How do you get a small helical protein to hold on to a surface that is part charged and part greasy? Our target, an HTH hxlR-type domain-containing protein from Bacillota, poses that problem. Its site mixes arginines and lysines with aromatic rings, aliphatic side chains and prolines, and any polar group buried there needs compensation for the water it gives up.

Here is the target: MPVQLNDCPVELVISIIGGRWKIPIYRYLYKNMEPARYSELLRHLPSISKKILTEQLRELEADGIIERKIYLETPPKVEYSLTSRGRSMIVFLNGMSEWGERYIYSEKK

And here is our starting minibinder, 87 residues long: SSEAFRKFMKLTLKQAVEDFEKVFAIADYYDKAVKGEDISEASEDTKEIIKIGKENYTEDEADDLFAYAQELYDEMKEEIEELLKEQ

Co-folded model of the target and the binder:
């Protein structure tokens, strides 16, 4: 079905990863080569509310960037990890990071 | 224990059926209780959930349980609602 929407792929990617918390969540999951527990994410992201964290994780999951796993133990735990689609985003995120480092360095010579 | 887990989850899911936002409210009251803040406005069910949680779980474990309760409600809300009506 044709839709009159924004055709810019960069804007679509920004809609997926933009906002206050999604890049910090992504970076933690990328660095931490193992699945992260909900409580680990909560501790890593100081000042995030539980409602906001839950909402951010659900959006990332709906966009296919992360997946969650539930382990049935007592007490059970909920863990999150990057999908293969999510991990592939590192290619452009590294480019953004490199550009930001140059800009922050301040080209004042 | 299994008994503490079942009671914690039953009471938490009972409140989620009434209002999904109540799980976040329970978690907020839990944080207040850990800090020694006043929770007298919390419902009796919420106070019982907090008591069980503090007696049986660390803060991280309780946070994971609240996340688990939210997932169960989201995935099985119609089934949970029917089961709770049969009380």
């Amino acid at each position: 079905m044709p839709v009159q929407l924004n055709d810019c792929p960069v804007e679509l990617v920004i809609s997926i990863i933009g906002g206050r918390w999604k890049i910090p969540i992504y970076r933690y999951l990328y660095k931490n080569m193992e699945p992260a527990r909900y409580s680990e994410l909560l501790r890593h992201l100081p000042s995030i509310s539980k409602k906001i964290l839950t909402e951010q994780l659900r959006e990332l999951e709906a966009d296919g960037i992360i997946e969650r796993k539930i382990y049935l133990e007592t007490p059970p735990k909920v863990e999150y990890s990057l999908t293969s689609r999510g991990r592939s985003m590192i290619v452009f995120l590294n480019g953004m990071s490199e550009w930001g480092e140059r800009y922050i360095y301040s080209e004042k010579k | 224990s299994s008994e503490a887990f079942r009671k914690f989850m039953k009471l938490t899911l009972k409140q989620a059926v009434e209002d999904f936002e109540k799980v976040f409210a329970i978690a907020d009251y839990y944080d207040k209780a850990v800090k020694g803040e006043d929770i007298s406005e919390a419902s009796e069910d919420t106070k019982e959930i907090i008591k069980i949680g503090k007696e049986n779980y660390t803060e991280d474990e309780a946070d994971d349980l609240f996340a688990y309760a939210q997932e169960l409600y989201d995935e099985m809300k119609e089934e949970i609602e029917e089961l709770l009506k049969e009380q």

Every structure and every effect on binding here is a computed judgment, not a measurement. Each mutant is made from the best design so far, the incumbent, and compared with it.

## Mutant 1: position 65

We begin in the binder's fourth helix, with L to I at position 65. The leucine rests against target P75. The predicted interface is likely worse than the incumbent's. No reliable bound arrangement emerges, so we can only infer a reason: isoleucine branches closer to the backbone, which may suit both the helix and the proline contact less well.

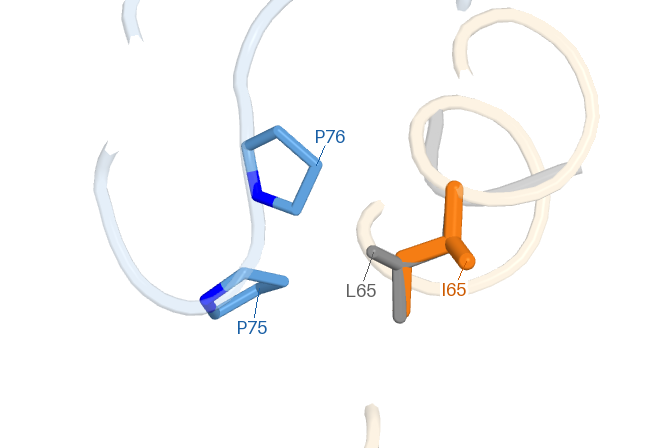
L to I at position 65 beside target P75 and P76, with the old side chain gray, the new one orange and target residues blue. Throughout, dashed lines are the polar contacts of just the one model drawn; the text counts only contacts that most of the models share.

## Mutant 2: position 75

Farther along that helix comes E to K at position 75, where the glutamate has no consistent target partner. Following this mutation, the binder is expected to hold about as tightly as the incumbent, which stays. Lysine finds no lasting partner either, which may explain why reversing the charge matters so little.

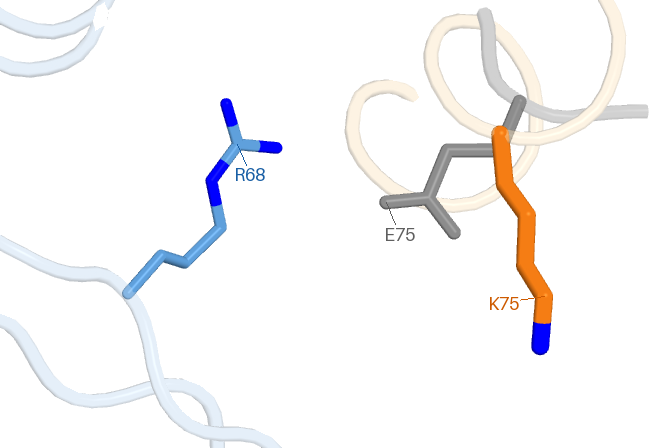
E to K at position 75, shown with target R68.

## Mutant 3: position 64

Now take D to L at position 64, also in helix 4. The aspartate forms a salt bridge with target R37 and hydrogen bonds to target S39, including its backbone. With leucine, the binder is predicted to bind less tightly. Its placement becomes uncertain, plausibly because leucine, though similarly branched, can make none of those polar bonds.

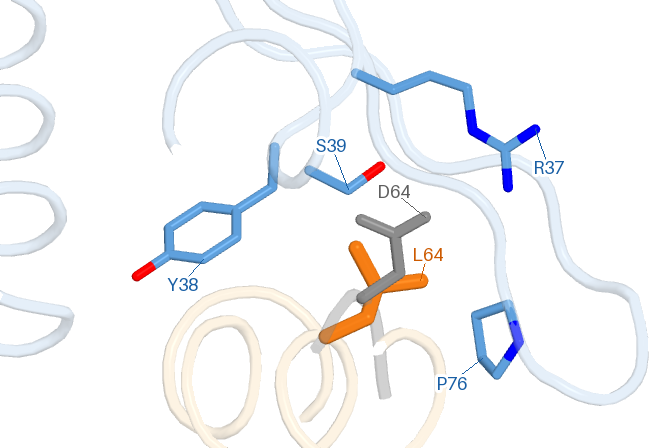
D to L at position 64, with target R37, Y38, S39 and P76.

## Mutant 4: position 57

In a binder loop, we have Y to V at position 57. The tyrosine leans on target P75. In the prediction, this mutation seems to hurt binding. We get no trustworthy complex to inspect, but valine may be too short to replace a ring lying against proline.

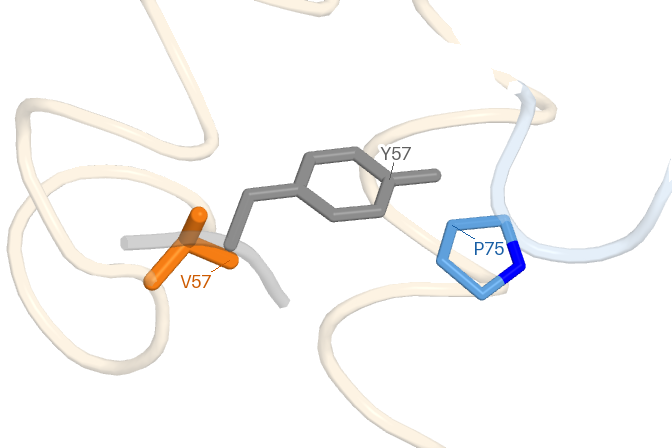
Y to V at position 57, with target P75.

## Mutant 5: position 31

Over in helix 2, consider D to F at position 31, whose aspartate pairs with target K50. Think of this as a predicted downgrade to binding. The binder has no dependable docked position, and the likely cost is the salt bridge, which an uncharged ring cannot supply.

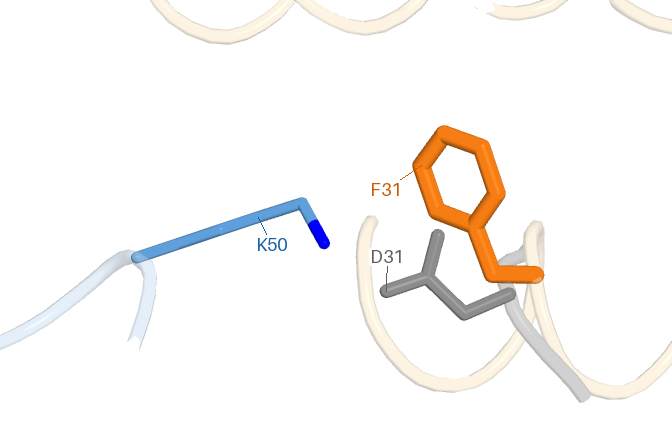
D to F at position 31, with target K50.

## Mutant 6: position 64

Next is D to S at position 64, replacing the aspartate that bonds to target R37 and S39. The computed interface is likely poorer than the incumbent's, so we keep the starting design. No clear binding mode appears. Serine can hydrogen bond, but it probably lacks the reach and charge to stand in for a carboxylate.

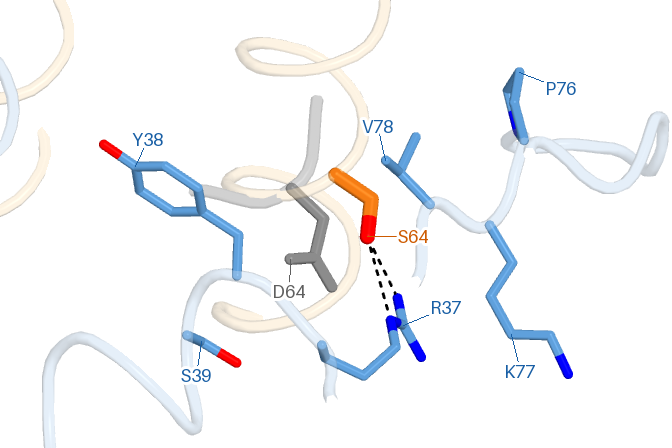
D to S at position 64, with target residues including R37, Y38 and S39.

## Mutant 7: position 20

Back in helix 2, we have F to E at position 20. The phenylalanine makes no persistent contact with the target. Following this mutation, the binder is predicted to bind far more tightly, and it becomes the incumbent. E20 forms a salt bridge with target R58, so the gain plausibly comes from giving that arginine another acidic partner. Elsewhere, binder F5 picks up target P75, while binder E71 leaves target I70 and sits near the like charge of target E61.

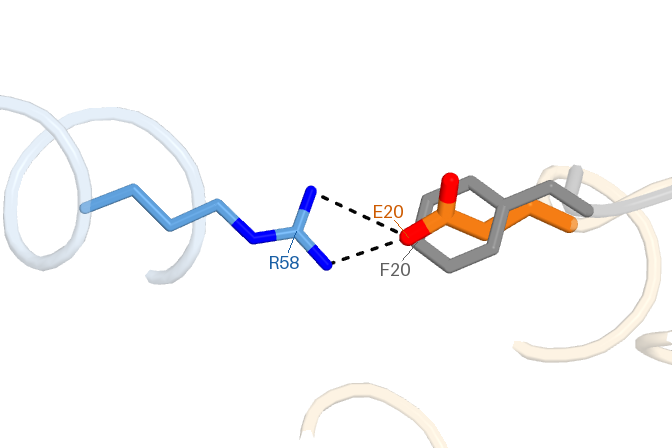
F to E at position 20, with target R58.

## Mutant 8: position 5

In helix 1, take F to H at position 5. The phenylalanine now lies across target T74, P75 and P76. With histidine, the modelled binder appears to hold less tightly. H5 keeps T74 and P76 but loses P75, and binder D63 loses a salt bridge to target R43. A smaller, more polar ring probably covers the prolines less well.

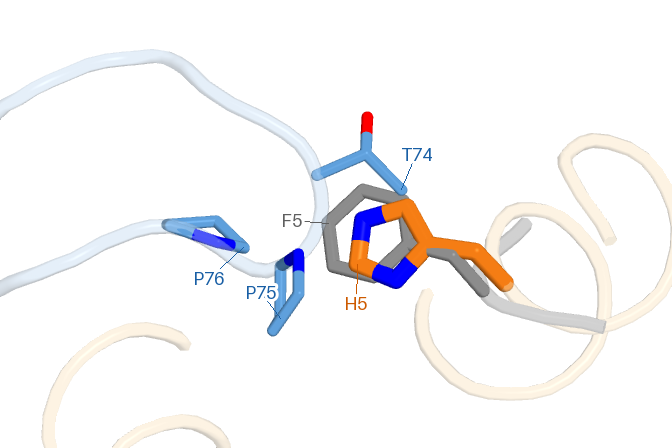
F to H at position 5, with target T74, P75 and P76.

## Mutant 9: position 71

Now consider E to A at position 71, in helix 4. The glutamate forms salt bridges with target R58 and R68, and lies close to target E61. Computationally, this mutation seems to help binding, and we carry it forward alongside E20. Alanine nestles against target R68 and I70, while binder D74 takes up a bridge to R58. Relief from repulsion by E61, together with the new packing, may outweigh the lost bridges.

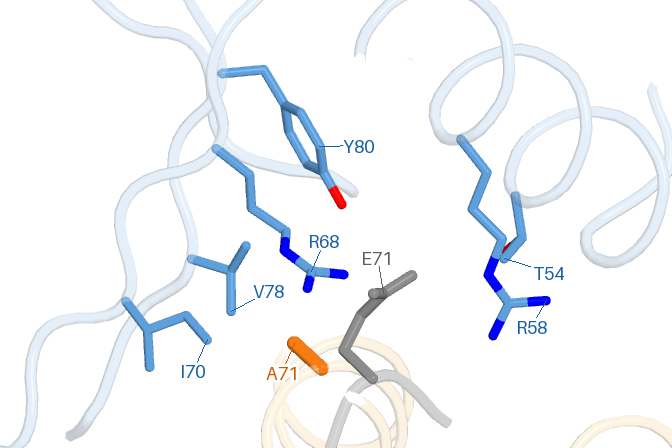
E to A at position 71, with target residues including R58, R68 and I70.

## Mutant 10: position 67

One helical turn back is A to S at position 67, where alanine sits against target Y38. Think of this as neutral for predicted binding, so the incumbent stands. Serine touches the same tyrosine, suggesting that a small hydroxyl fits here without adding anything useful.

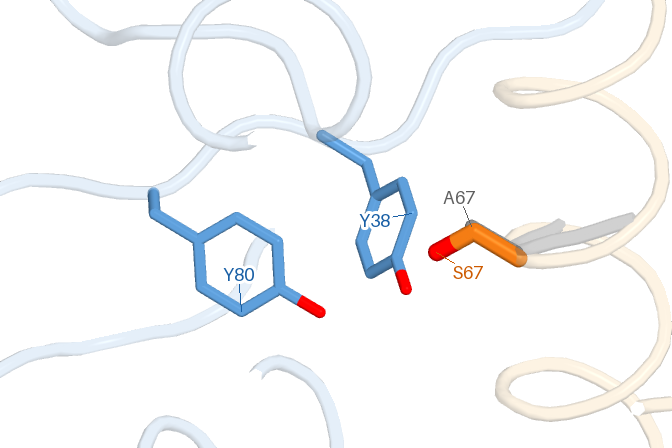
A to S at position 67, with target Y38 and Y80.

## Mutant 11: position 67

What about A to L at position 67, again replacing the methyl group against target Y38? The predicted interface is likely far worse than the incumbent's. Leucine reaches target Y38, V78 and Y80, but binder D63 loses target L42, and binder D64 loses its hydrogen bond to the target S39 backbone. The extra bulk seems to push neighbouring contacts out of register.

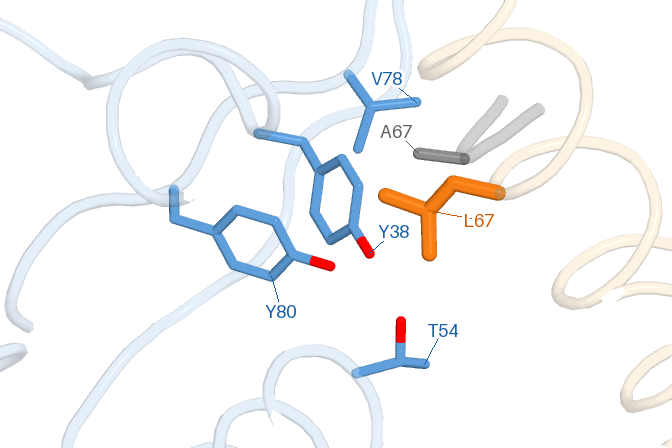
A to L at position 67, with target Y38, T54, V78 and Y80.

## Mutant 12: position 64

We revisit D to S at position 64, now in a binder carrying E20 and A71. Here the aspartate touches target R37 and hydrogen bonds to target S39 and its backbone. Following this mutation, the binder is expected to bind far less tightly. It cannot be placed reliably, which suggests that the gains elsewhere do not make up for losing this carboxylate.

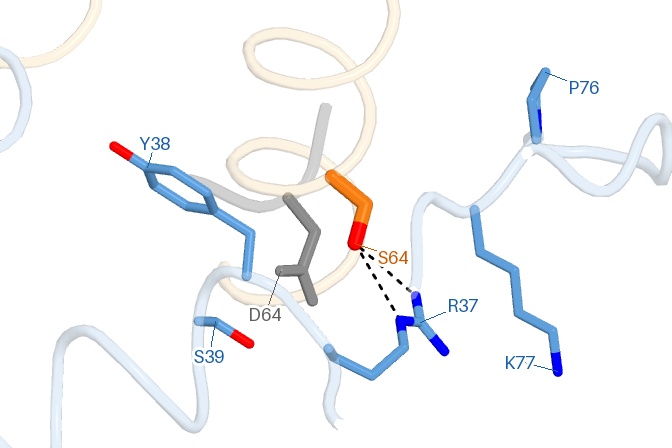
D to S at position 64, with target R37, Y38, S39, P76 and K77.

## Mutant 13: position 64

On the same incumbent comes D to L at position 64, replacing the aspartate held against target R37 and S39. With leucine, the modelled binder appears to bind much more weakly. There is no convincing bound structure. Presumably a hydrocarbon leaves the target's hydrogen bond donors without a partner.

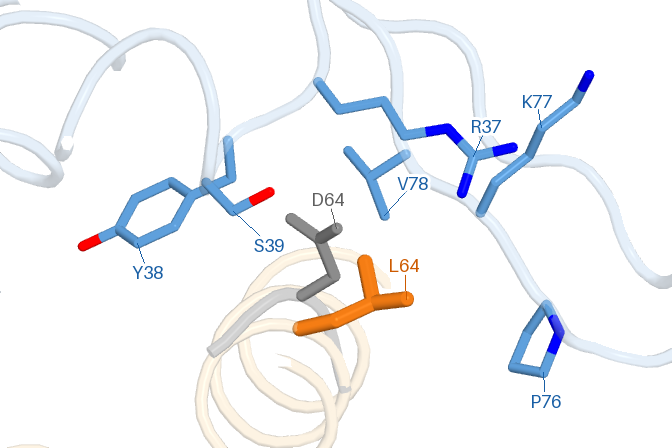
D to L at position 64, with target residues including R37, S39 and V78.

## Mutant 14: position 64

Then there is D to E at position 64, which lengthens the acid facing target R37 and S39 by one carbon. By this calculation, the mutation seems to hurt binding. Glutamate forms a salt bridge with R37 and still hydrogen bonds to S39, but the backbone bond is gone. Charge alone is apparently insufficient, and the carboxylate must also sit at the proper distance.

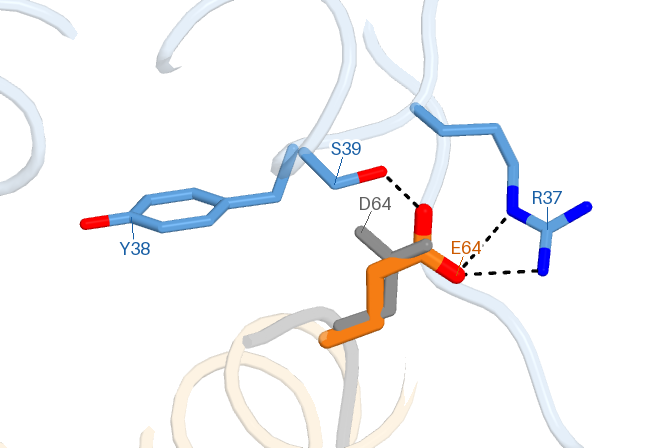
D to E at position 64, with target R37, Y38 and S39.

## Mutant 15: position 75

Now take E to Y at position 75. In this incumbent, the glutamate pairs with target R68 and touches target I70. Think of it as an even trade for predicted binding, so we keep the glutamate. Tyrosine retains I70 and gives up the salt bridge, suggesting that this bridge is worth little or that the ring's packing compensates.

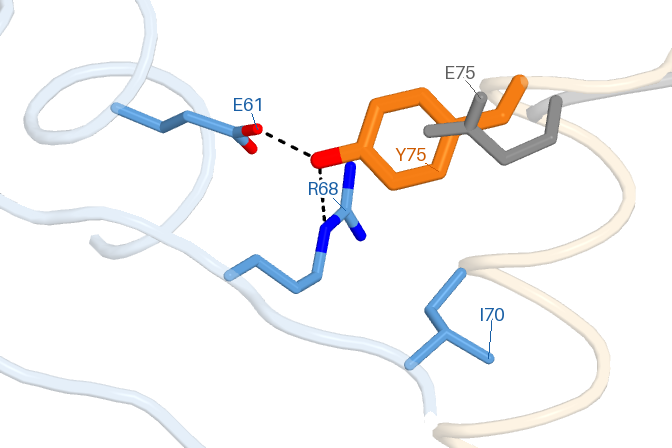
E to Y at position 75, with target E61, R68 and I70.

## Mutant 16: position 76

Next door, in a binder loop, we have M to Y at position 76. The methionine has no regular contact with the target. The computed interface is likely better than the incumbent's, and this mutant takes over. Y76 settles against target L72, while binder Y68 exchanges L72 for target K77, and binder A27 gains a backbone hydrogen bond to target K50. The broad ring probably extends the nonpolar contact surface.

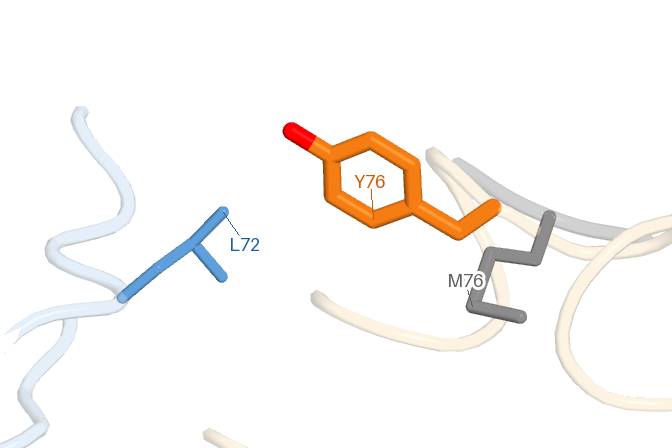
M to Y at position 76, with target L72.

## Mutant 17: position 64

Consider D to H at position 64. The aspartate now bridges to target R37 and hydrogen bonds to the target's S39 side chain and Y38 and S39 backbone. Following this mutation, the binder is predicted to bind far less tightly. Histidine lies against target K77 and V78 instead, and binder D63 loses its bridge to target R43. A bulky, mostly neutral ring seems unable to reproduce the aspartate's network.

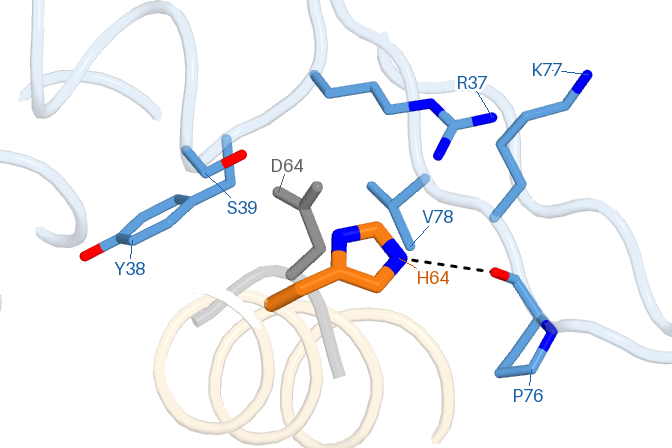
D to H at position 64, with target R37, Y38, S39, P76, K77 and V78.

## Mutant 18: position 67

Here is A to I at position 67, the alanine that meets target Y38. With isoleucine, the modelled binder appears to hold far less tightly. The new side chain touches target Y38, T54 and V78, while binder D63 loses target L42 and binder A27 loses its hydrogen bond to target K50. As with leucine, added local contact probably comes at the price of the wider fit.

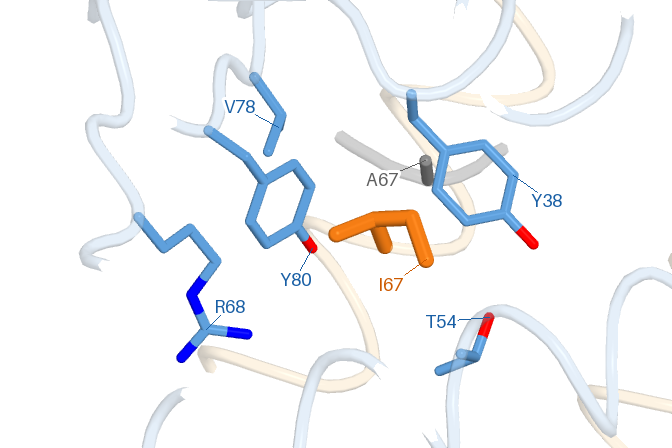
A to I at position 67, with target residues including Y38, T54 and V78.

## What this target wants

The best design of the series combines F to E at position 20, E to A at position 71 and M to Y at position 76. Its predicted binding is far better than that of the start, and its interface is modelled with confidence.

Here is its sequence: SSEAFRKFMKLTLKQAVEDEEKVFAIADYYDKAVKGEDISEASEDTKEIIKIGKENYTEDEADDLFAYAQALYDEYKEEIEELLKEQ

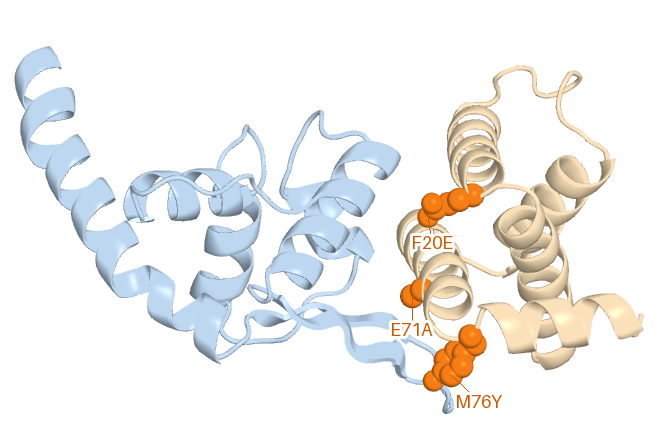
The whole final complex, with the target pale blue, the binder pale orange and the side chains that differ from the start as orange spheres.

The predictions favor, first, well-placed acids facing the target's basic residues. Binder E20 pairs with target R58, and binder D31 with target K50. At binder position 64 they favor aspartate specifically, engaging target R37, S39 and the adjoining backbone. Binder E21, D60, D63 and D74 add further salt bridges, although no mutant tests them.

Second, they favor aromatic rings on the nonpolar patches: binder F5 on target P76, and binder Y76 on target L72. The untested F24 and Y68 of the binder also pack broadly. Binder Y57 and L65 fare better than their beta-branched replacements in the starting design, though neither keeps a steady contact in the final complex.

Third, they favor small side chains at binder positions 67 and 71: alanine or serine at 67, against target Y38, and alanine at 71, against target R68 and I70. Binder position 75 tolerates both replacements tried. What the predictions advise against is an acid at 71 near target E61, histidine at 5, a bulky residue at 67, and giving up the aspartate at 31 or, above all, at 64.